# Mutating an antibody Fv against Rhodobacterales acylphosphatase

Target, acylphosphatase from Rhodobacterales: MTRAADPDPFRPAGAVPLLITGSLADDGFLDWIRHRAGVLDLQAEIRRLSPTAIRVTVAGPDPLIWAMEAACSLGPAGVLVEDIAREPRQ

Starting Fv, heavy (HC) and light (LC) chains, each numbered sequentially: VH: EVQLVESGGGLVQPGGSLRLSCAASGFTYNDDYEHWVRQAPGKGLEWVASIILGKDKISYADSVKGRFTISADTSKNTAYLQMNSLRAEDTAVYYCARIPKEQPSSKKPVPEPLELYWGQGTLVTVSS VL: DIQMTQSPSSLSASVGDRVTITCRASQSTSPMIAWYQQKPGKAPKLLIYSGAFLASGVPSRFSGSRSGTDFTLTISSLQPEDFATYYCQQYNPRSWTFGQGTKVEIK

In silico complex, binder last:
């Protein structure tokens, strides 16, 4: 039984931060992103930066990360995604 | 069933004008992306313009800036391309295209089809 | 603006051949690539969107891949119904651009 806190199970080697920008204030959008990542078996950390910017850090096989980028670039009704890009690590 | 129907093509002299229409049916949202793409005879596809329905976010290809104007009437589910100062090189089949958005409450599994819906095209011929 | 340089402009191949078509994006951060098939007299049909995702009804012999700014469409075993012209597209939110097209002819 491991009792030490895992250092950060979300940040495996090769995690890819995606910056989504646009008109993103819709209440359901974060849950939609979370669901989409789950369907793709991607590990995801979602951080709203502002009503116009969300960071999604994803980990998994690159073709599935690509599929996640495509889904997010269109987005659901109620949001307007203007750009999605892989960020350099900070 | 979703459908896009272009109209307004025809023969026009250089320097003339035409207005193309793209009437949509089966679409229920006013924030979809709507695009115009053209294909000159024997040539490839060239993106022309886009509008986000219900938002005044518009983009043009450099080849048409200042001459073409895209607009939409969301109450009629119709997009328009006003083409002015037409040139011989504008001769093409003009397609409208739309990618409908998914409902936020619809958490459909992936892979989800992201197919563009294309109209059948309308021919514009610019010739003296 | 992101330019898409597609190659080759045409190719001839036999049924069963592996066919590869390449597009190079002019910028290293172009994230969204789609591939289309167009048959004469028809509107383009989406085959693949970014992440190698097959559009509905597209056979699994079609696949997409990425290496840096080079994007590749592969047909693993060419079939007679695959003769067509193929286009790549980048579709970031600011503007779209298409590659020049590749005509695939079956010998």
């Amino acid at each position: 039984m491991t009792r030490a806190a895992d250092p950060d199970p979300f940040r495996p080697a090769g995690a890819v931060p995606l910056l989504i920008t646009g008109s993103l204030a819709d209440d359901g959008f974060l849950d939609w992103i979370r669901h989409r990542a789950g369907v793709l078996d991607l590990q995801a950390e979602i951080r709203r930066l502002s009503p116009t910017a969300i960071r999604v850090t994803v980990a998994g096989p690159d073709p599935l990360i690509w599929a996640m980028e495509a889904a997010c670039s269109l987005g659901p009704a109620g949001v307007l995604v203007e750009d999605i890009a892989r960020e350099p690590r900070q | 069933e979703v459908q896009l129907v272009e109209s307004g093509g025809g023969l026009v002299q250089p320097g003339g004008s035409l207005r193309l229409s793209c009437a949509a049916s089966g679409f229920t949202y006013n924030d979809d992306y709507e695009h115009w793409v053209r294909q000159a005879p024997g040539k490839g596809l060239e993106w022309v313009a886009s509008i986000i329905l219900g938002k005044d976010k518009i983009s043009y290809a450099d080849s048409v800036k200042g001459r073409f104007t895209i607009s939409a009437d969301t109450s009629k589910n119709t997009a328009y391309l006003q083409m002015n100062s037409l040139r011989a090189e504008d001769t093409a089949v003009y397609y409208c295209a739309r990618i409908p958005k998914e409902q936020p409450s619809s958490k459909k599994p992936v892979p989800e089809p992201l197919e563009l819906y294309w109209g059948q095209g309308t021919l514009v011929t610019v010739s003296s | 603006d992101i330019q898409m340089t597609q190659s080759p402009s045409s190719l001839s191949a036999s049924v069963g051949d592996r066919v590869t078509i390449t597009c190079r994006a002019s910028q290293s951060t172009s994230p969204m690539i789609a591939w289309y098939q167009q048959k004469p007299g028809k509107a383009p049909k989406l085959l693949i969107y970014s992440g190698a995702f097959l559009a509905s009804g597209v056979p699994s012999r079609f696949s997409g891949s990425r290496s840096g700014t080079d994007f590749t469409l592969t047909i693993s075993s060419l079939q007679p119904e695959d003769f067509a012209t193929y286009y790549c597209q980048q579709y970031n939110p600011r503007s779209w651009t298409f590659g020049q097209g590749t005509k695939v002819e079956i010998k």

All structures came from models, and all binding effects were predicted from those interfaces rather than measured.

## Step 1: HC K55F, HC P109D

HC K55, in CDR-H2, had no steady contact, and HC P109, in CDR-H3, grazed target V39. Mutating them to phenylalanine and aspartate raised predicted affinity, making this variant the parent. HC F55 packed on target V79 and L80, while HC D109 only brushed target H35 and V39. Covering hydrophobic surface with the ring probably helped, though neither mutation was tested alone.

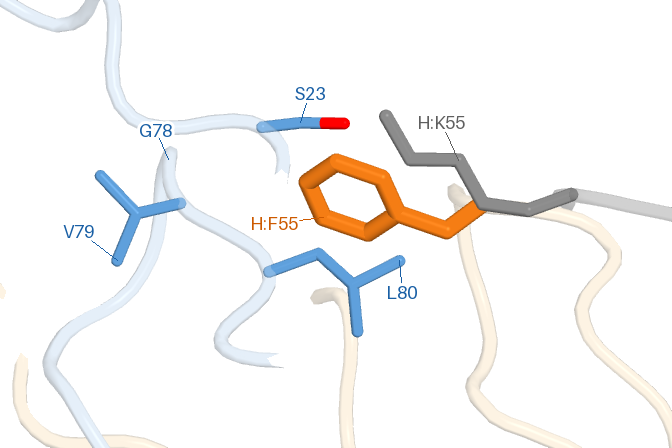
HC K55F beside target S23, G78, V79 and L80, with the old side chain gray, the new one orange and target residues blue. Each close-up shows one of several predicted models, with close polar atoms joined by dashes; the text goes by what most predictions agree on, which may be fewer bonds.

## Step 2: HC P113F, LC P93R

HC P113 rested on target R36; LC P93, in CDR-L3, grazed target S73 and L74. In the variant, predicted recognition was far poorer than in the parent. HC F113 reached target R36 and A71, and LC R93 hydrogen-bonded to the target S73 backbone, but the pose shifted and HC Y33, K101 and E102 lost contacts. The prolines may have held their loops in shape.

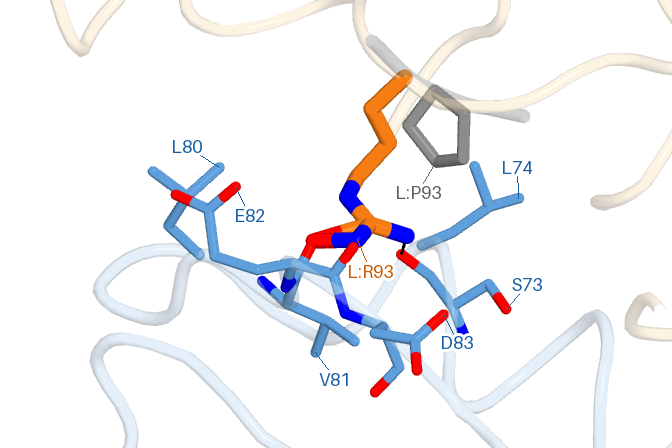
LC P93R near target S73, L74 and L80–D83.

## Step 3: HC G54A, HC K101R, LC T29N

HC K101 lay against target P76 and A77 and hydrogen-bonded to the V79 backbone; HC G54 and LC T29 had no steady partners. The mutations greatly tightened the modelled grip and were carried forward. HC R101 kept the backbone bond, LC N29 in CDR-L1 hydrogen-bonded to target D83, and HC A54 made no steady contact. Arginine suits exposed backbone carbonyls and asparagine can donate to a carboxylate, so either may have contributed.

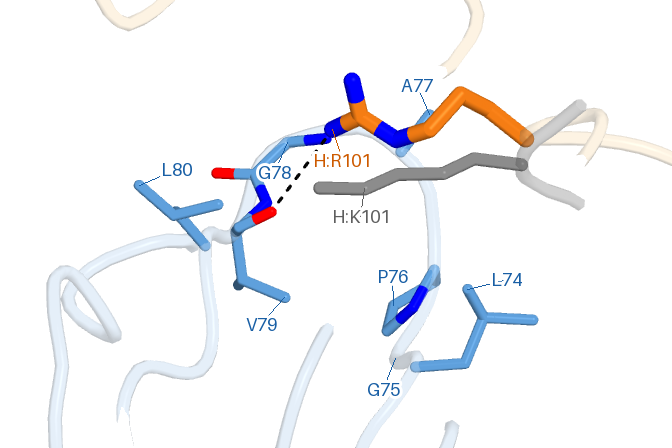
HC K101R beside target residues L74–L80.

## Step 4: HC Y29S, HC K57R, LC N29T

HC Y29 had no steady contact, HC K57 leaned on target L80, and LC N29 bonded to target D83. These mutations badly hurt predicted binding. HC R57 added a salt bridge to target E82, but LC T29 lost the D83 bond and HC P111 its backbone bond to target R36. Those losses plausibly outweighed the bridge.

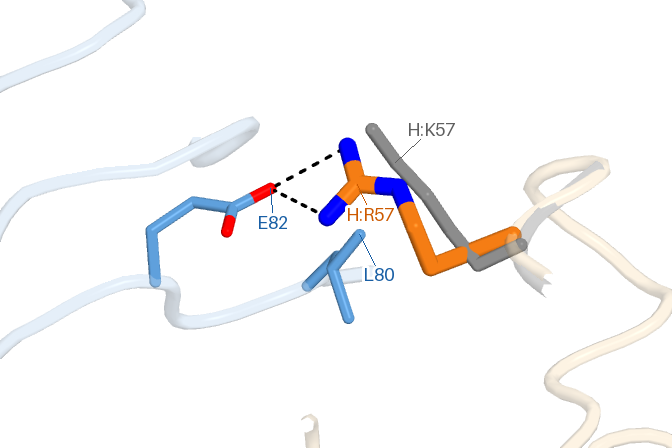
HC K57R with target L80 and E82.

## Step 5: HC P111Q, HC L114V

In CDR-H3, HC P111 bonded through its backbone to target R36, and HC L114 packed on target L74. Together the mutations left computed affinity about the same, and the parent stayed. HC Q111 kept that bond and added contacts with target V39 and L40, while the shorter HC V114 let go of L74. Gain and loss may have cancelled.

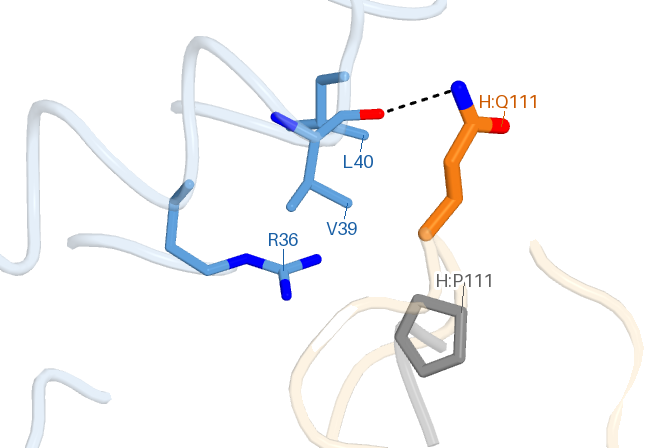
HC P111Q near target R36, V39 and L40, with the parent laid onto the new pose.

## Step 6: HC F55Y, LC P93F

HC F55 covered target S23, G78, V79 and L80, and LC P93 sat on target L74. With both mutated, predicted affinity fell far below the parent's. HC Y55 hydrogen-bonded to the target G78 and V79 backbone but no longer packed on S23 or G78. LC F93 left L74 for target L80–E82. Either a buried hydroxyl or the missing proline could have been costly.

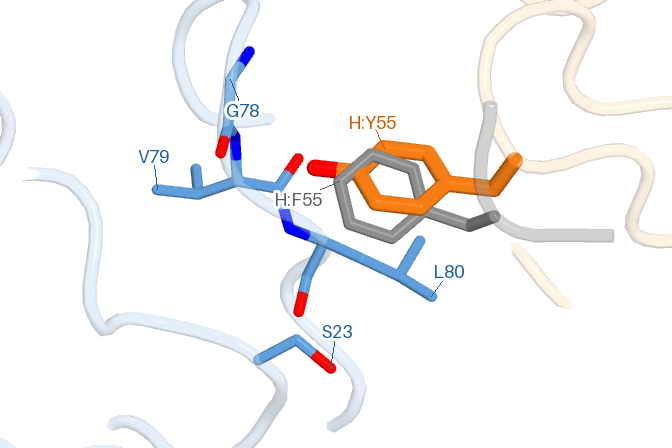
HC F55Y with target S23, G78, V79 and L80.

## Step 7: HC N30S, HC K57R, LC M32F

HC N30 had no steady partner, HC K57 touched target L80, and LC M32 lay on target S73 and L74. Modelled recognition was far poorer in the variant. HC R57 again paired with target E82, and LC F32 traded L74 for target I84. LC P31 lost its bond to target W66 and LC R66 its salt bridge to target E69, suggesting that the ring displaced CDR-L1.

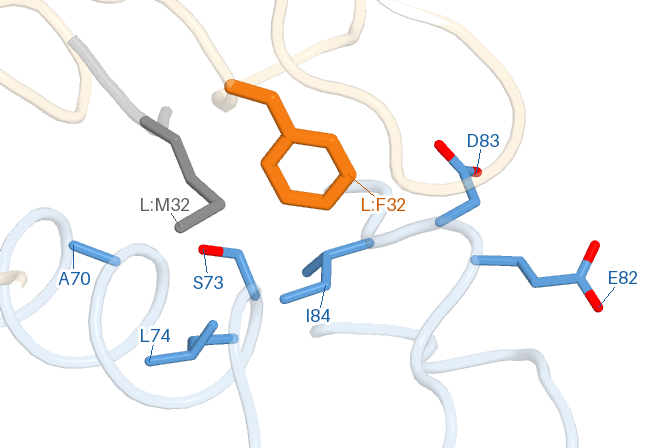
LC M32F among target A70, S73, L74 and I84.

## Step 8: HC F55I, LC A52F

HC F55 spanned target S23 and G78–L80, while LC A52, in CDR-L2, grazed target W66. The mutations loosened the predicted grip. LC F52 packed on target P63 and W66, but HC I55 found no steady contact. A branched side chain apparently lacked the ring's reach.

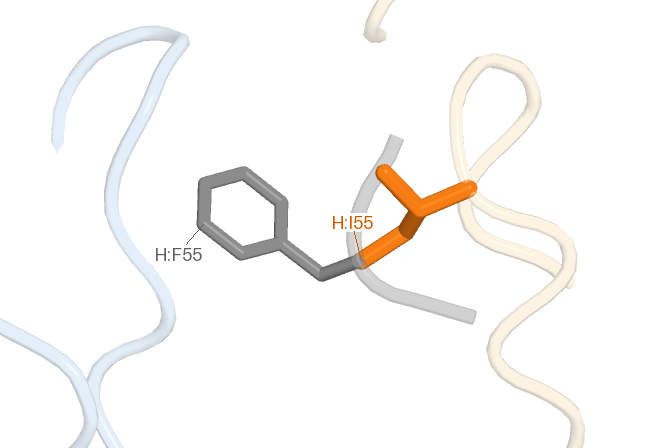
HC F55I, with the parent laid onto the new pose and no target residue close enough to draw.

## Step 9: HC R101F, LC P93D

HC R101 touched target A77 and bonded to the V79 backbone; LC P93 rested on target L74. This pair severely hurt predicted binding. No reliable pose emerged, so the cause was uncertain, but a phenyl ring cannot donate arginine's hydrogen bond, and aspartate is a poor partner for leucine.

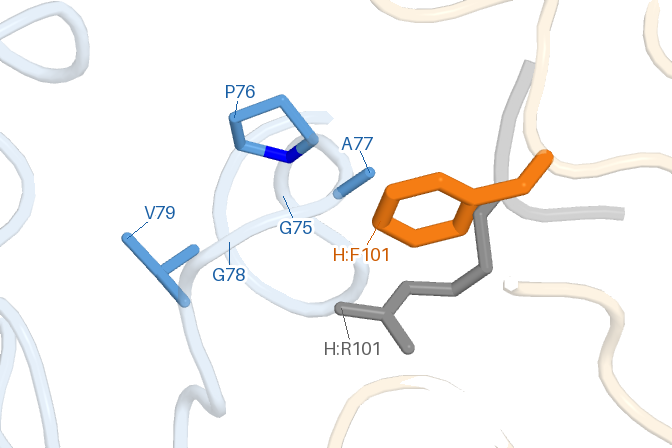
HC R101F near target G75–V79, with the variant laid onto the parent's pose.

## Step 10: HC P113F, LC P31T, LC F53R

HC P113 grazed target R36, and LC F53 packed on target A67. LC P31 touched target E69 and I84 and bonded through its backbone to target W66. The mutations heavily compromised computed affinity. LC T31 lost I84, and neither HC F113 nor LC R53 held a steady contact. Reduced nonpolar packing was the likely cost.

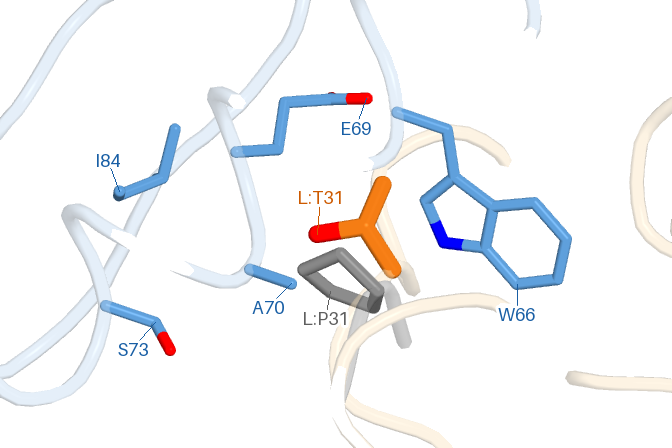
LC P31T with target W66, E69, A70, S73 and I84.

## Step 11: LC I33E, LC S50A

LC I33 skimmed target W66, and LC S50 skimmed target A67, A70 and A71. Predicted affinity was neither clearly raised nor lowered, so the parent stayed. LC E33 had no steady contact and LC A50 remained peripheral. Backbone bonds to target R36 and W66 disappeared elsewhere; the contacts did not explain why this cost so little.

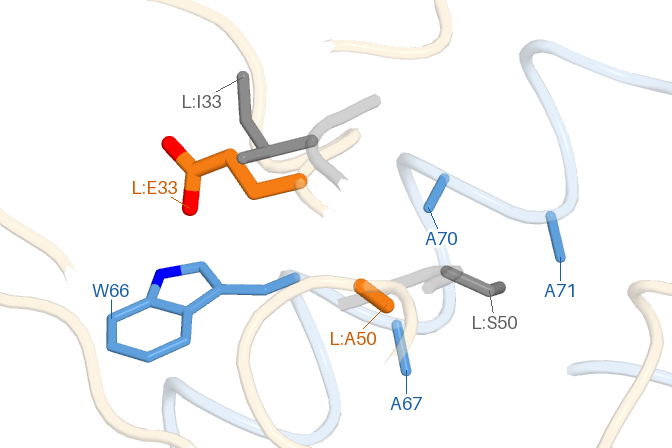
LC S50A and LC I33E near target W66, A67, A70 and A71.

## Step 12: LC M32N, LC R94F

LC M32 packed on target S73 and L74, and LC R94 formed a salt bridge with target E82. Predicted recognition improved, and the variant became the parent. LC N32 hydrogen-bonded to target S73 and the A70 backbone while packing on A70 and L74. LC F94 lay on target L80 and E82. A compact amide against the helix and a ring over the strand may both have fitted better.

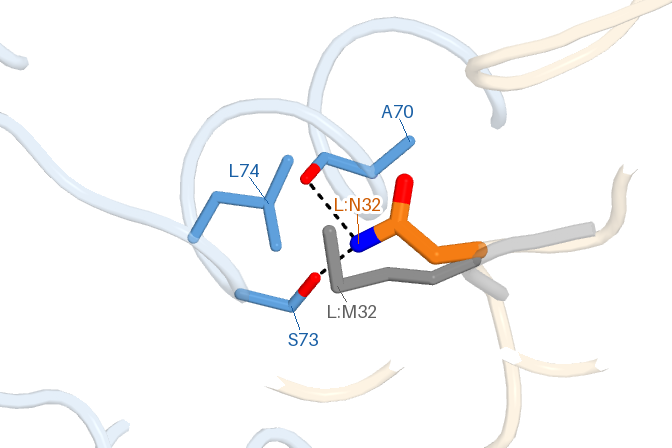
LC M32N against target A70, S73 and L74.

## Step 13: HC V110N, LC N32K

HC V110 made a backbone bond to target R36, and LC N32 engaged target A70, S73 and L74. The mutations greatly loosened the modelled grip. HC N110 kept its bond, but LC K32 only packed on S73, and HC D109 lost a bond to target H35. Lysine was probably too long to reproduce the amide's hydrogen bonds.

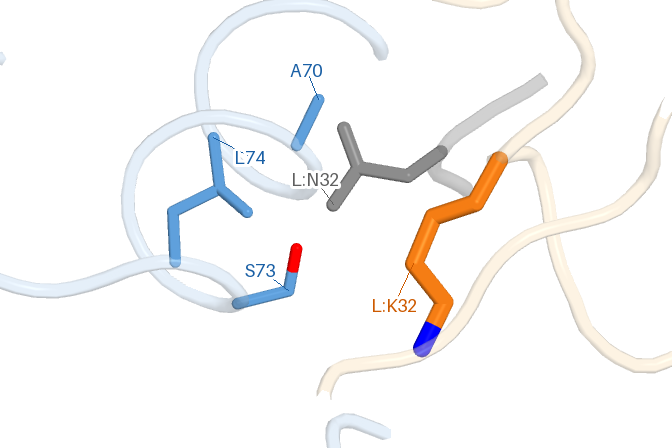
LC N32K against target A70, S73 and L74.

## Step 14: LC G51S, LC A52G

LC G51 brushed target W66 and A70, and LC A52 packed on W66. These small changes hurt predicted binding badly. Neither new residue held a contact, LC P31 and F71 lost interactions with target W66, and LC R66 lost its salt bridge to target D62. An altered CDR-L2 turn may have unsettled the whole patch.

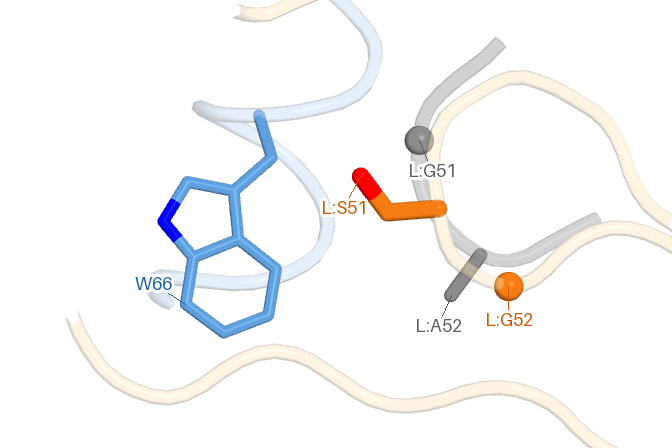
LC G51S and LC A52G beside target W66.

## Step 15: HC F55N, LC S50P, LC F94I

HC F55 covered target S23 and G78–L80, LC S50 grazed target A67 and A70, and LC F94 lay on target L80 and E82. Computed affinity was severely compromised. LC P50 packed on A70, but HC N55 disengaged, LC I94 merely skimmed L80, and LC N32 lost its backbone partner. Removing both rings from L80 probably contributed.

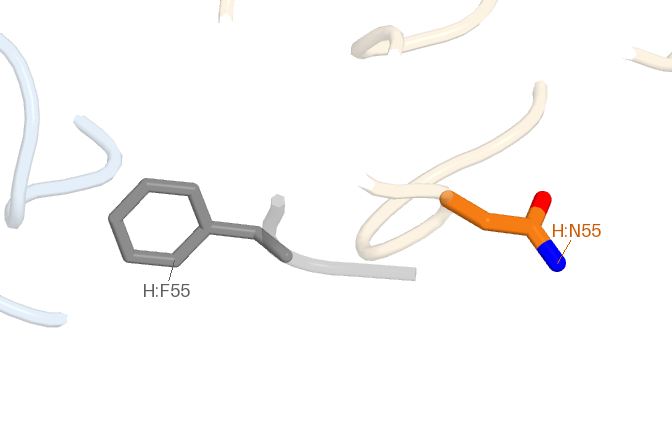
HC F55N, with the parent laid onto the new pose and no target residue within drawing range.

## Step 16: HC P111F, LC P31T

Through their backbones, HC P111 bonded to target R36 and LC P31 to target W66. The former also touched target V39, the latter target E69, A70 and I84. Replacing both prolines lowered predicted affinity. HC F111 packed on target R36, L40, A67 and A71, but it and HC V110 lost their R36 bonds. LC T31 lost A70 and I84. The added bulk apparently could not compensate.

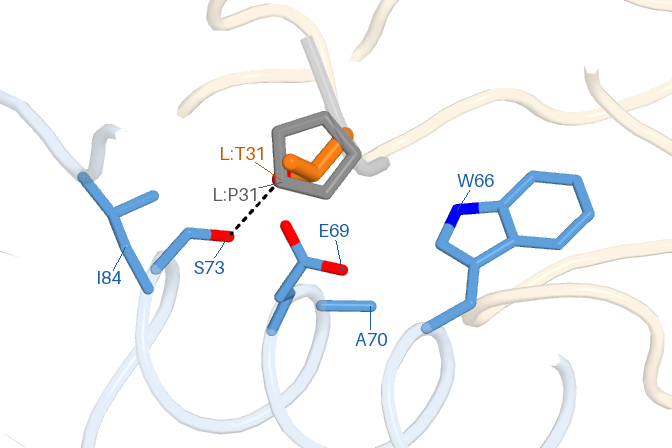
LC P31T among target W66, E69, A70, S73 and I84.

## Step 17: LC N29S, LC N32L, LC P93R

LC N29 bonded to target D83 and touched A85, LC N32 bonded to target A70 and S73, and LC P93 rested on target L74. Modelled recognition was far poorer than the parent's. LC S29 disengaged, LC L32 only packed on A70, and LC R93 left L74 for a salt bridge with D83. That bridge seemingly could not replace the asparagines' hydrogen bonds.

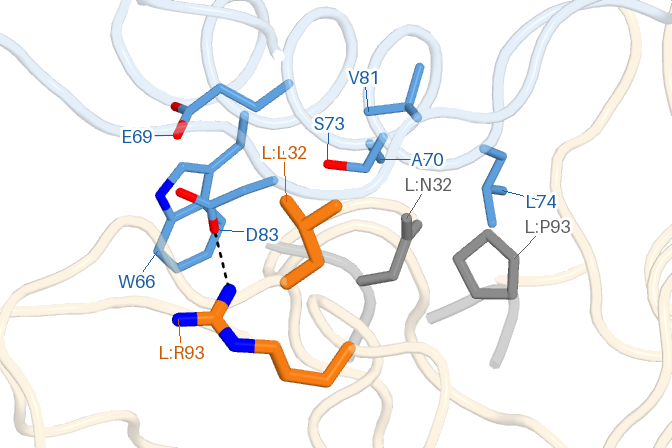
LC N32L and LC P93R near target A70, S73, L74, V81 and D83.

## The final design

The step 12 variant was best overall, with a confidently modelled interface and predicted binding far better than the start's. It carried HC G54A, K55F, K101R and P109D, and LC T29N, M32N and R94F.

Final sequences: VH: EVQLVESGGGLVQPGGSLRLSCAASGFTYNDDYEHWVRQAPGKGLEWVASIILAFDKISYADSVKGRFTISADTSKNTAYLQMNSLRAEDTAVYYCARIPREQPSSKKDVPEPLELYWGQGTLVTVSS VL: DIQMTQSPSSLSASVGDRVTITCRASQSNSPNIAWYQQKPGKAPKLLIYSGAFLASGVPSRFSGSRSGTDFTLTISSLQPEDFATYYCQQYNPFSWTFGQGTKVEIK

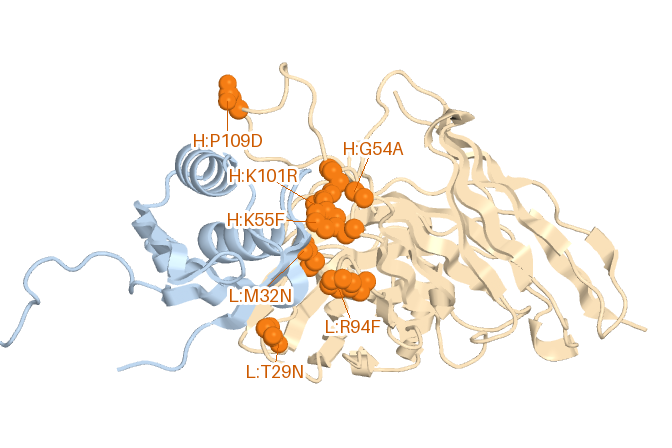
The final complex, with the target pale blue, the binder pale orange and side chains that differ from the start as orange spheres.

## What this target wants

Because mutations came in groups, these preferences are inferences. The predictions favor phenylalanine at HC 55 and LC 94 to cover the strand around target L80. They favor a long hydrogen-bond donor at HC 101, where arginine finally bonded to the backbone of target L74, P76 and V79. Asparagine suits LC 29, facing target D83, and LC 32, facing target A70 and S73.

They also favor keeping HC Y33, HC I99 and LC P93 on target L74; LC P31, A52, R66 and F71 around target W66; and the bonds from HC 108–111 to target H35 and R36.

They disfavor long or bulky residues at LC 32, swapping the HC 55 ring, reshaping LC 51–52, and replacing the prolines at LC 31, LC 93 or HC 113. New salt bridges to target E82 or D83 never made up for the changes that came with them.